# Designing a minibinder against an SLH domain-containing protein

The target is an SLH domain-containing protein from unclassified Bacillota, possibly a single domain of it. Its site combines aromatic and aliphatic helix faces with loops that expose backbone for hydrogen bonding.

Target sequence: MSGKFPFTDVKEGRYYTEAVAWAYENGVVLGMTDTLFAPEAPVTREQLVTFLYRYAKLTGADLTAGGSLEAYPDAGRISTYAAEAFAWAVEKKLVDGMGGQLVPKATATRAQVATILLRYSEALG

Starting binder, 72 residues: SKKERRRRAVRALAERIARKLRRGLNPLDESDEEEELTPEQIRRAAQFQPVGGGLLAAILYRLQKAREAADQ

This is the structural model for those sequences.
Amino acid sequence: MSGKFPFTDVKEGRYYTEAVAWAYENGVVLGMTDTLFAPEAPVTREQLVTFLYRYAKLTGADLTAGGSLEAYPDAGRISTYAAEAFAWAVEKKLVDGMGGQLVPKATATRAQVATILLRYSEALG
Amino acid sequence: SKKERRRRAVRALAERIARKLRRGLNPLDESDEEEELTPEQIRRAAQFQPVGGGLLAAILYRLQKAREAADQ
Repeated sequence: MSGKFPFTDVKEGRYYTEAVAWAYENGVVLGMTDTLFAPEAPVTREQLVTFLYRYAKLTGADLTAGGSLEAYPDAGRISTYAAEAFAWAVEKKLVDGMGGQLVPKATATRAQVATILLRYSEALG
Repeated sequence: SKKERRRRAVRALAERIARKLRRGLNPLDESDEEEELTPEQIRRAAQFQPVGGGLLAAILYRLQKAREAADQ
């Protein structure tokens, strides 16, 4: 291991390799396990907001904690690691509910990623 | 101010990336602008490029580089 990151499934010379090294060094990503990042696996909605939350933290953006998500019947499906980020994302209006639910485990679509990036850039820069 | 330049740079890049994501294009490819692509090229690109953790990291890295460049 070169000391850049511990992920054995992130090969040298891929288009994302430098970015993953940067993200790991700065706490933006932590991996699926201690040694696996799964760079090709589609991200879920909860993973997406977690990446953004950690990036926002790196840049010194407003991390005002979100309030309770109790109004959403599926809030309990959010993984523990993603709960703070999801609450923040809802508070900042980066994500919308889908029929009154958060749907944290669904794969984020390209359109959803596009929308959240635009909202992030407008609100937080 | 530095803060205003950073926000403007990040916003401009995010808008370009978002447009490419919605059109099924490679969001990292700056040489392939909004020029005319055939419907088949667009369909093929959308089929083979879901947003994974690697691509998301690359997108955020691009945003960070734009912030740093705005400080120059």

All structures and binding effects here are computed, not measured. Each variant is built on the incumbent, the best design so far, and compared with it. Mutations come in threes, so explanations are inferences. Residues written like R110 belong to the target, while numbered positions belong to the binder.

## 1. Positions 56, 60 and 63

Problem: What follows from L to Y at position 56, L to V at 60 and L to E at 63?

Solution: The calculation disfavors this variant. In the third helix, tyrosine keeps leucine's contacts, adds V113 and hydrogen-bonds to the L48 backbone. Valine still meets W22, F51 and Y55, but may cover these rings less fully.

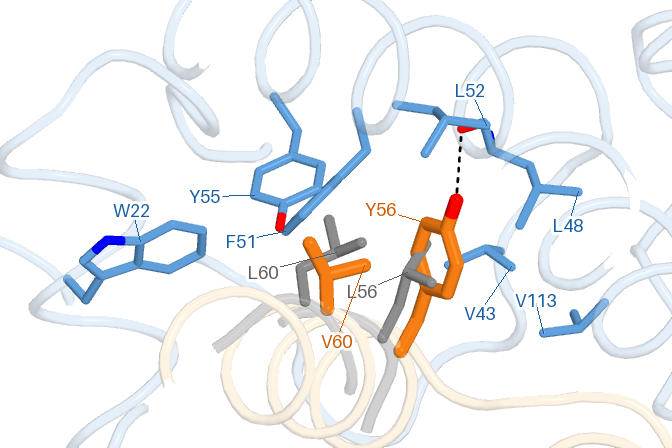
L to Y at 56 and L to V at 60 near W22, L48, F51 and Y55, with old side chains gray, new ones orange and target residues blue. Only one of the repeated predictions is pictured each time, with dashes for its possible hydrogen bonds; the text follows the consensus of the predictions, so the two can differ.

## 2. Positions 7, 21 and 25

Problem: How do R to L at position 7, L to D at 21 and L to I at 25 fare?

Solution: They are strongly disfavored. Position 7 trades hydrogen bonds to the target's C-terminal backbone for packing. Aspartate, poorly suited to a nonpolar patch, leaves V113 and A114, and positions 21 and 25 both lose backbone bonds to R110.

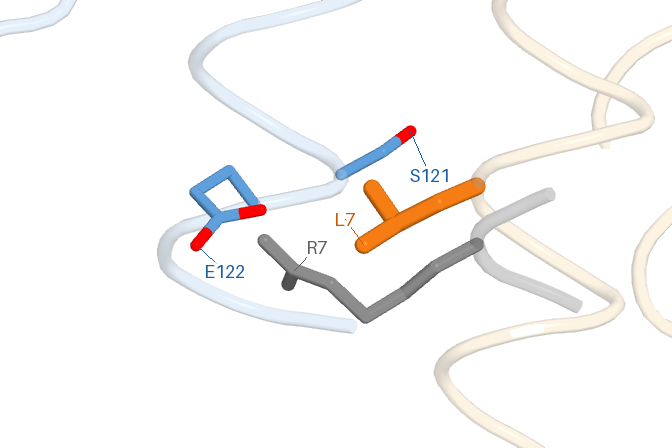
R to L at 7 near S121 and E122, with the old binder laid onto the new pose.

## 3. Positions 14, 18 and 20

Problem: What about A to I at position 14, A to Y at 18 and K to E at 20?

Solution: The calculation strongly disfavors them. Isoleucine gains packing against L117, L118 and S121, and tyrosine adds T115, but position 21 loses its R110 bond. The added bulk may displace the first helix.

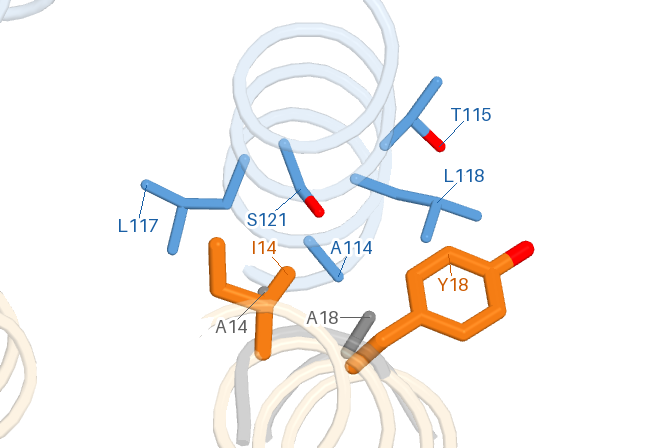
A to Y at 18 and A to I at 14 near A114, T115 and L118.

## 4. Positions 14, 50 and 51

Problem: What comes of A to V at position 14, P to F at 50 and V to T at 51?

Solution: This variant is favored and becomes the incumbent. Valine engages L117, L118 and S121, which alanine only grazed. The binder's loop shifts: phenylalanine takes over V113 from position 51, packs against V43 and pairs with the A108 backbone, while threonine takes P42. Positions 46 and 48 gain backbone bonds to A111 and R110, respectively.

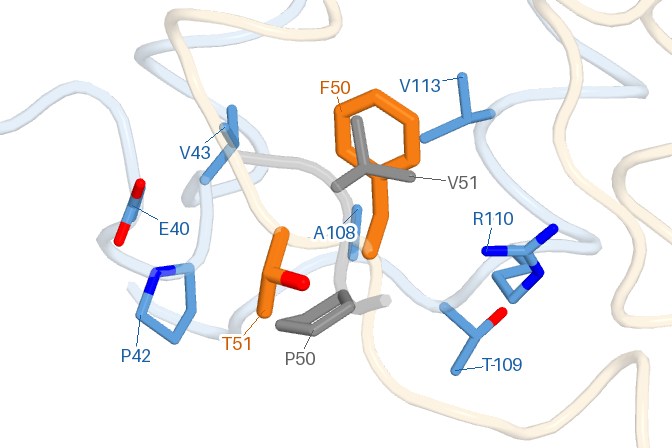
P to F at 50 and V to T at 51 near P42, V43, A108 and V113.

## 5. Positions 15, 18 and 55

Problem: How do E to K at position 15, A to S at 18 and L to G at 55 compare?

Solution: They are disfavored, although serine adds a bond to the A114 backbone. Glycine gives up leucine's packing against Y15 and may loosen the third helix. Position 15 remains peripheral.

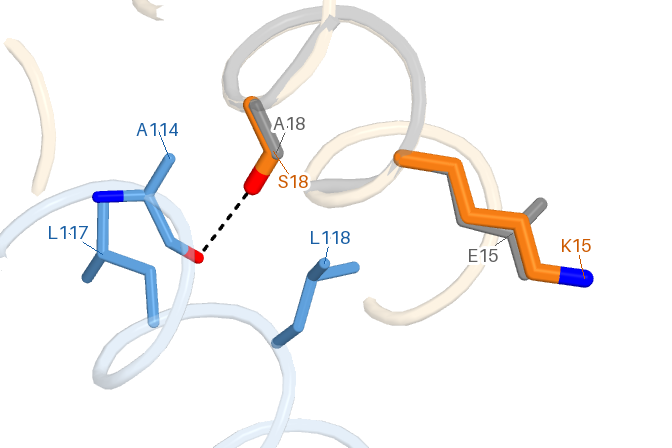
A to S at 18 and E to K at 15 near A114 and L118.

## 6. Positions 11, 21 and 55

Problem: What happens with R to P at position 11, L to F at 21 and L to F at 55?

Solution: The variant is strongly disfavored. Both phenylalanines keep leucine's packing partners, but backbone bonds from positions 21 and 25 to R110 disappear. Proline may distort the first helix.

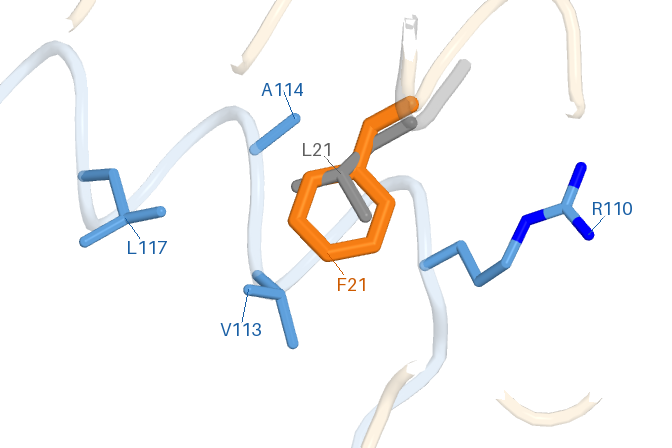
L to F at 21 near R110, V113 and A114.

## 7. Positions 46, 54 and 55

Problem: What follows from A to L at position 46, G to Y at 54 and L to F at 55?

Solution: The calculation strongly disfavors this set. Position 46 loses its backbone bonds to R110 and A111. Tyrosine reaches Y16, V20 and F37 but forfeits glycine's bond to P39, suggesting that backbone pairing needs small residues here.

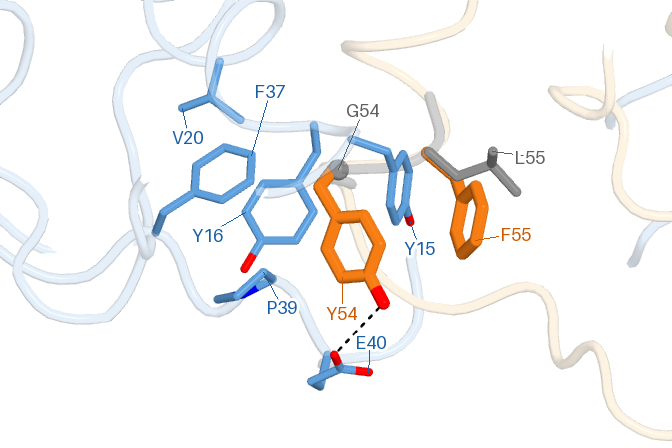
G to Y at 54 and L to F at 55 near Y15, Y16, F37 and P39.

## 8. Positions 18, 24 and 61

Problem: How do A to R at position 18, G to W at 24 and Y to G at 61 fare?

Solution: They are strongly disfavored, and the binder cannot be placed reliably, so its new contacts are unknown. Glycine removes the tyrosine that bonded to E18 and lay against A19 and W22, while arginine may crowd A114.

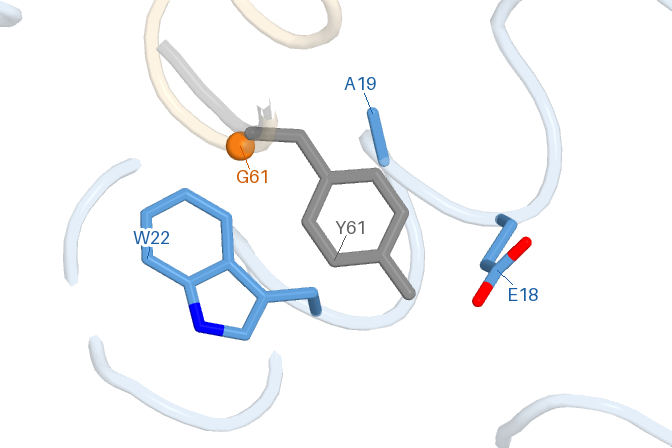
Y to G at 61 near E18, A19 and W22.

## 9. Positions 21, 28 and 61

Problem: What about L to I at position 21, L to R at 28 and Y to Q at 61?

Solution: The calculation disfavors them. Isoleucine loses V113 and the backbone bond to R110, and glutamine loses E18. Arginine preserves the Y15 contact, so the other two mutations are likelier causes.

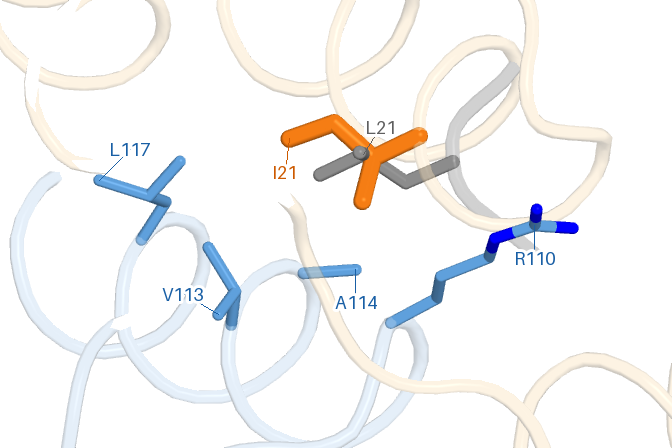
L to I at 21 near R110, V113 and A114.

## 10. Positions 27, 47 and 48

Problem: What comes of P to D at position 27, Q to H at 47 and F to Q at 48?

Solution: The calculation is essentially indifferent, and the incumbent stays. Positions 27 and 47 were already marginal. Glutamine keeps phenylalanine's backbone pairing with R110, which needs no ring.

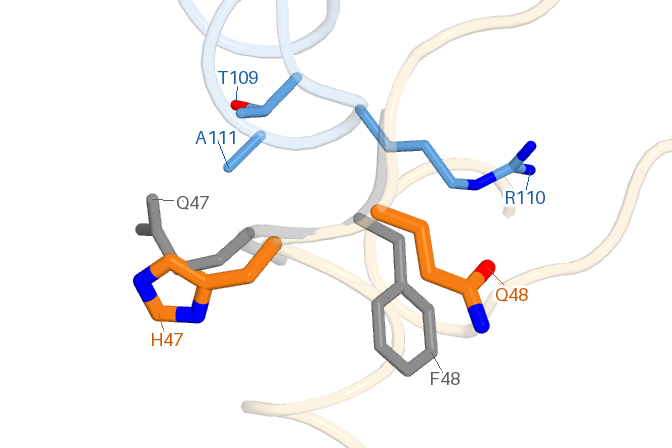
F to Q at 48 and Q to H at 47 near T109 and R110.

## 11. Positions 21, 45 and 54

Problem: How do L to M at position 21, A to M at 45 and G to K at 54 compare?

Solution: They are strongly disfavored. The methionines change few contacts. Lysine forms a salt bridge with E40, but positions 53 and 54 both lose backbone bonds to P39, again suggesting little room for a large side chain.

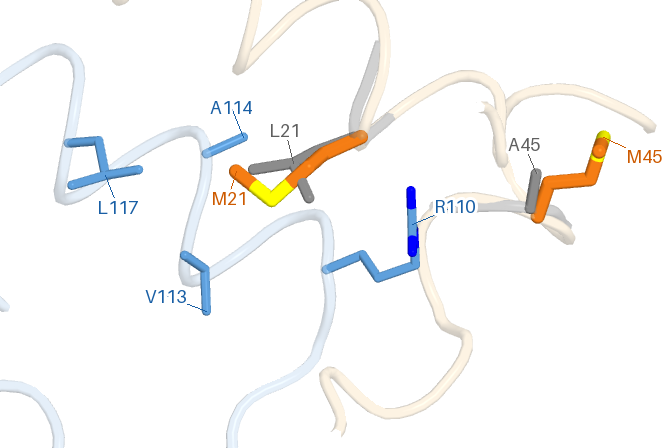
L to M at 21 and A to M at 45 near R110 and V113.

## 12. Positions 11, 22 and 56

Problem: What happens with R to S at position 11, R to M at 22 and L to M at 56?

Solution: The prediction hardly moves, leaving the incumbent in place. Flexible, nonpolar methionine matches leucine against L48 and F51. Position 22 trades its T115 hydrogen bond for packing against A111.

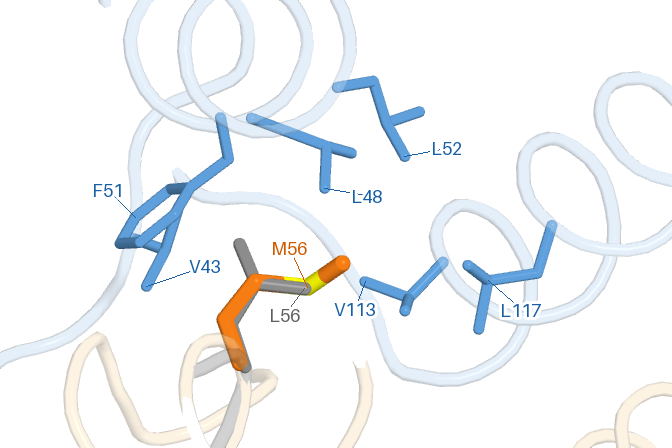
L to M at 56 near L48 and F51.

## 13. Positions 25, 53 and 58

Problem: What follows from L to E at position 25, G to P at 53 and A to S at 58?

Solution: The calculation favors this variant, making it the incumbent. Proline replaces glycine's P39 bond with packing against F37, A38, P39, A41, V43 and F51. Its ring plausibly fills a hollow and steadies the start of the third helix. Glutamate keeps the backbone bond to R110, and serine stays peripheral.

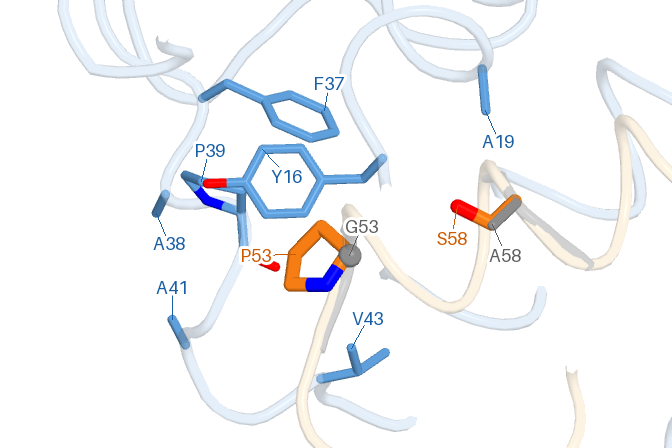
G to P at 53 and A to S at 58 near A19, F37, P39 and V43.

## 14. Positions 18, 50 and 60

Problem: What about A to T at position 18, F to L at 50 and L to A at 60?

Solution: This set is strongly disfavored. Position 50 loses its backbone bonds to V43 and A108 and its packing against V113, suggesting that the ring anchors the loop. Threonine loses L118, and alanine offers less surface to W22, F51 and Y55.

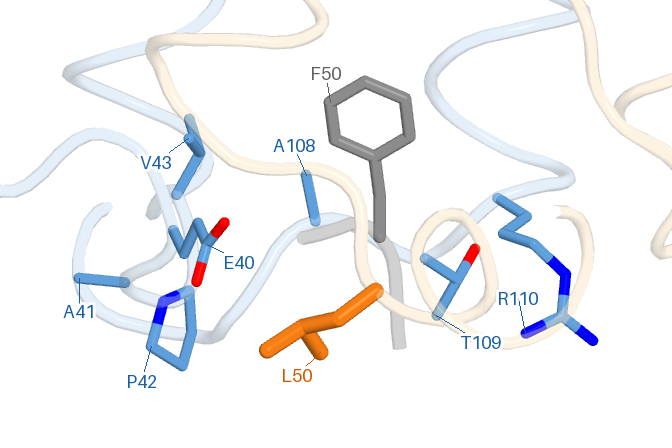
F to L at 50 near P42, V43 and A108.

## 15. Positions 14, 22 and 63

Problem: How do V to A at position 14, R to E at 22 and L to I at 63 fare?

Solution: They are neither favored nor disfavored, so the incumbent stands. Isoleucine keeps Y55, while glutamate loses T115 and alanine withdraws from L117 and L118. This hints that variant 4 owed more to its loop mutations.

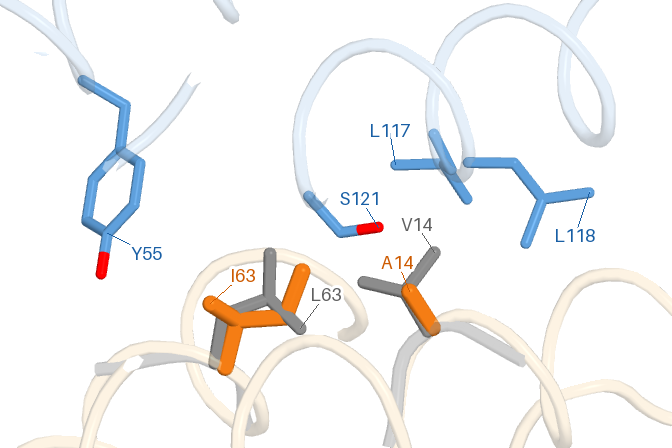
V to A at 14 and L to I at 63 near Y55, L117 and L118.

## 16. Positions 25, 48 and 51

Problem: What comes of E to K at position 25, F to R at 48 and T to N at 51?

Solution: The result is about level, and the incumbent remains. Positions 25 and 48 hold R110 through their backbones, probably explaining why positive charges are tolerated near an arginine. Asparagine loosens contact with A41 and P42.

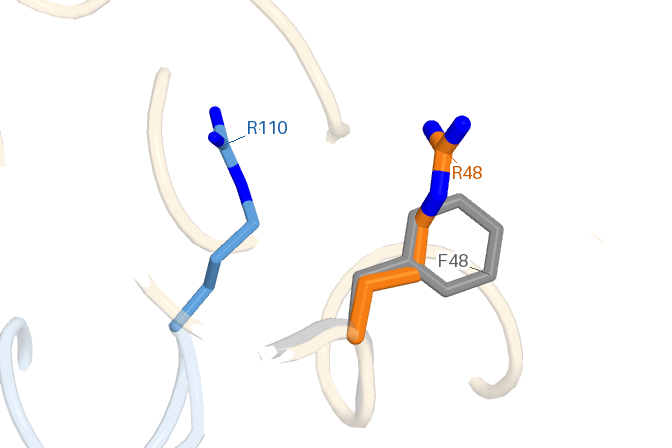
F to R at 48 near R110.

## 17. Positions 49, 55 and 61

Problem: How do Q to H at position 49, L to Y at 55 and Y to R at 61 compare?

Solution: The calculation strongly disfavors them, despite arginine's salt bridge with E18. Tyrosine still meets Y15, but histidine gives up glutamine's P42 packing and T107 hydrogen bond, possibly loosening the loop.

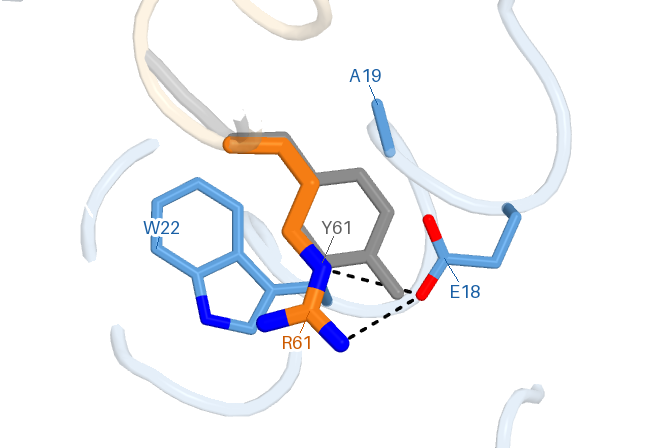
Y to R at 61 near E18, A19 and W22.

## 18. Positions 18, 49 and 57

Problem: What happens with A to I at position 18, Q to Y at 49 and A to L at 57?

Solution: The variant is strongly disfavored. Isoleucine keeps alanine's partners, but tyrosine loses the T107 bond. Leucine leaves A19 for V20, A23, V29, F37 and F51, where its bulk may wedge the surfaces apart.

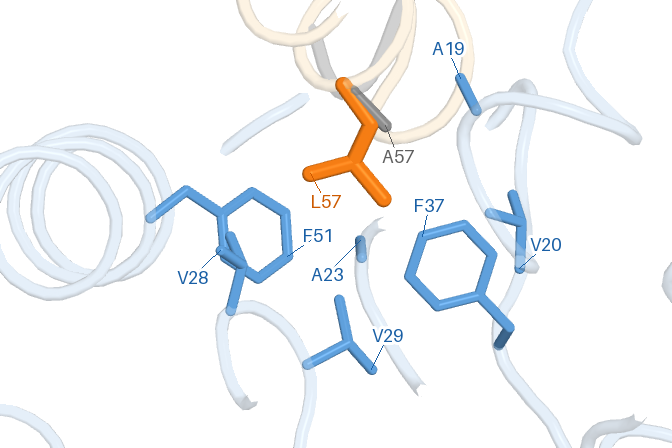
A to L at 57 near A19, V20, F37 and F51.

## What this target wants

The best design is variant 13, which also carries the mutations of variant 4. The calculation strongly favors it over the start and models its interface confidently.

Final binder: SKKERRRRAVRALVERIARKLRRGENPLDESDEEEELTPEQIRRAAQFQFTGPGLLASILYRLQKAREAADQ

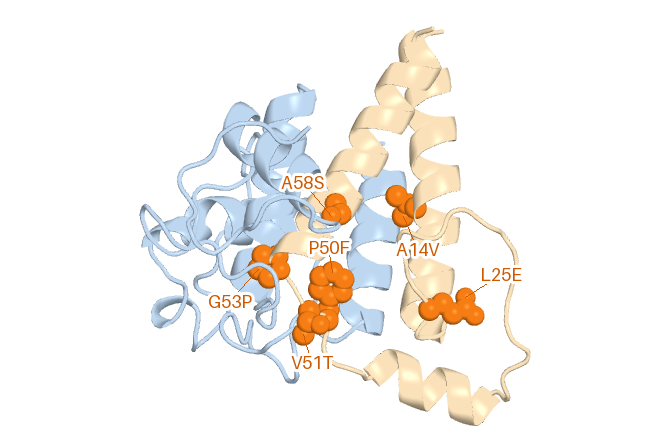
The final complex, with the target pale blue, the binder pale orange and side chains that differ from the start as orange spheres.

The predictions favor nonpolar anchors: phenylalanine at position 50 against V43 and V113, proline at 53 beside F37 and P39, and leucine at 21, 55 and 60. Position 56 accepts leucine or methionine. Glutamine at 49 and tyrosine at 61 combine packing with hydrogen bonds to T107 and E18, respectively. Positions 25 and 48 bind R110 through their backbones and tolerate varied side chains.

The predictions also favor staying small, with alanine at 18, 46 and 57 and glycine at 54. Avoid bulk there, and avoid trading backbone hydrogen bonds near P39 and R110 for long, protruding side chains. These preferences come from grouped mutations, so none is established alone.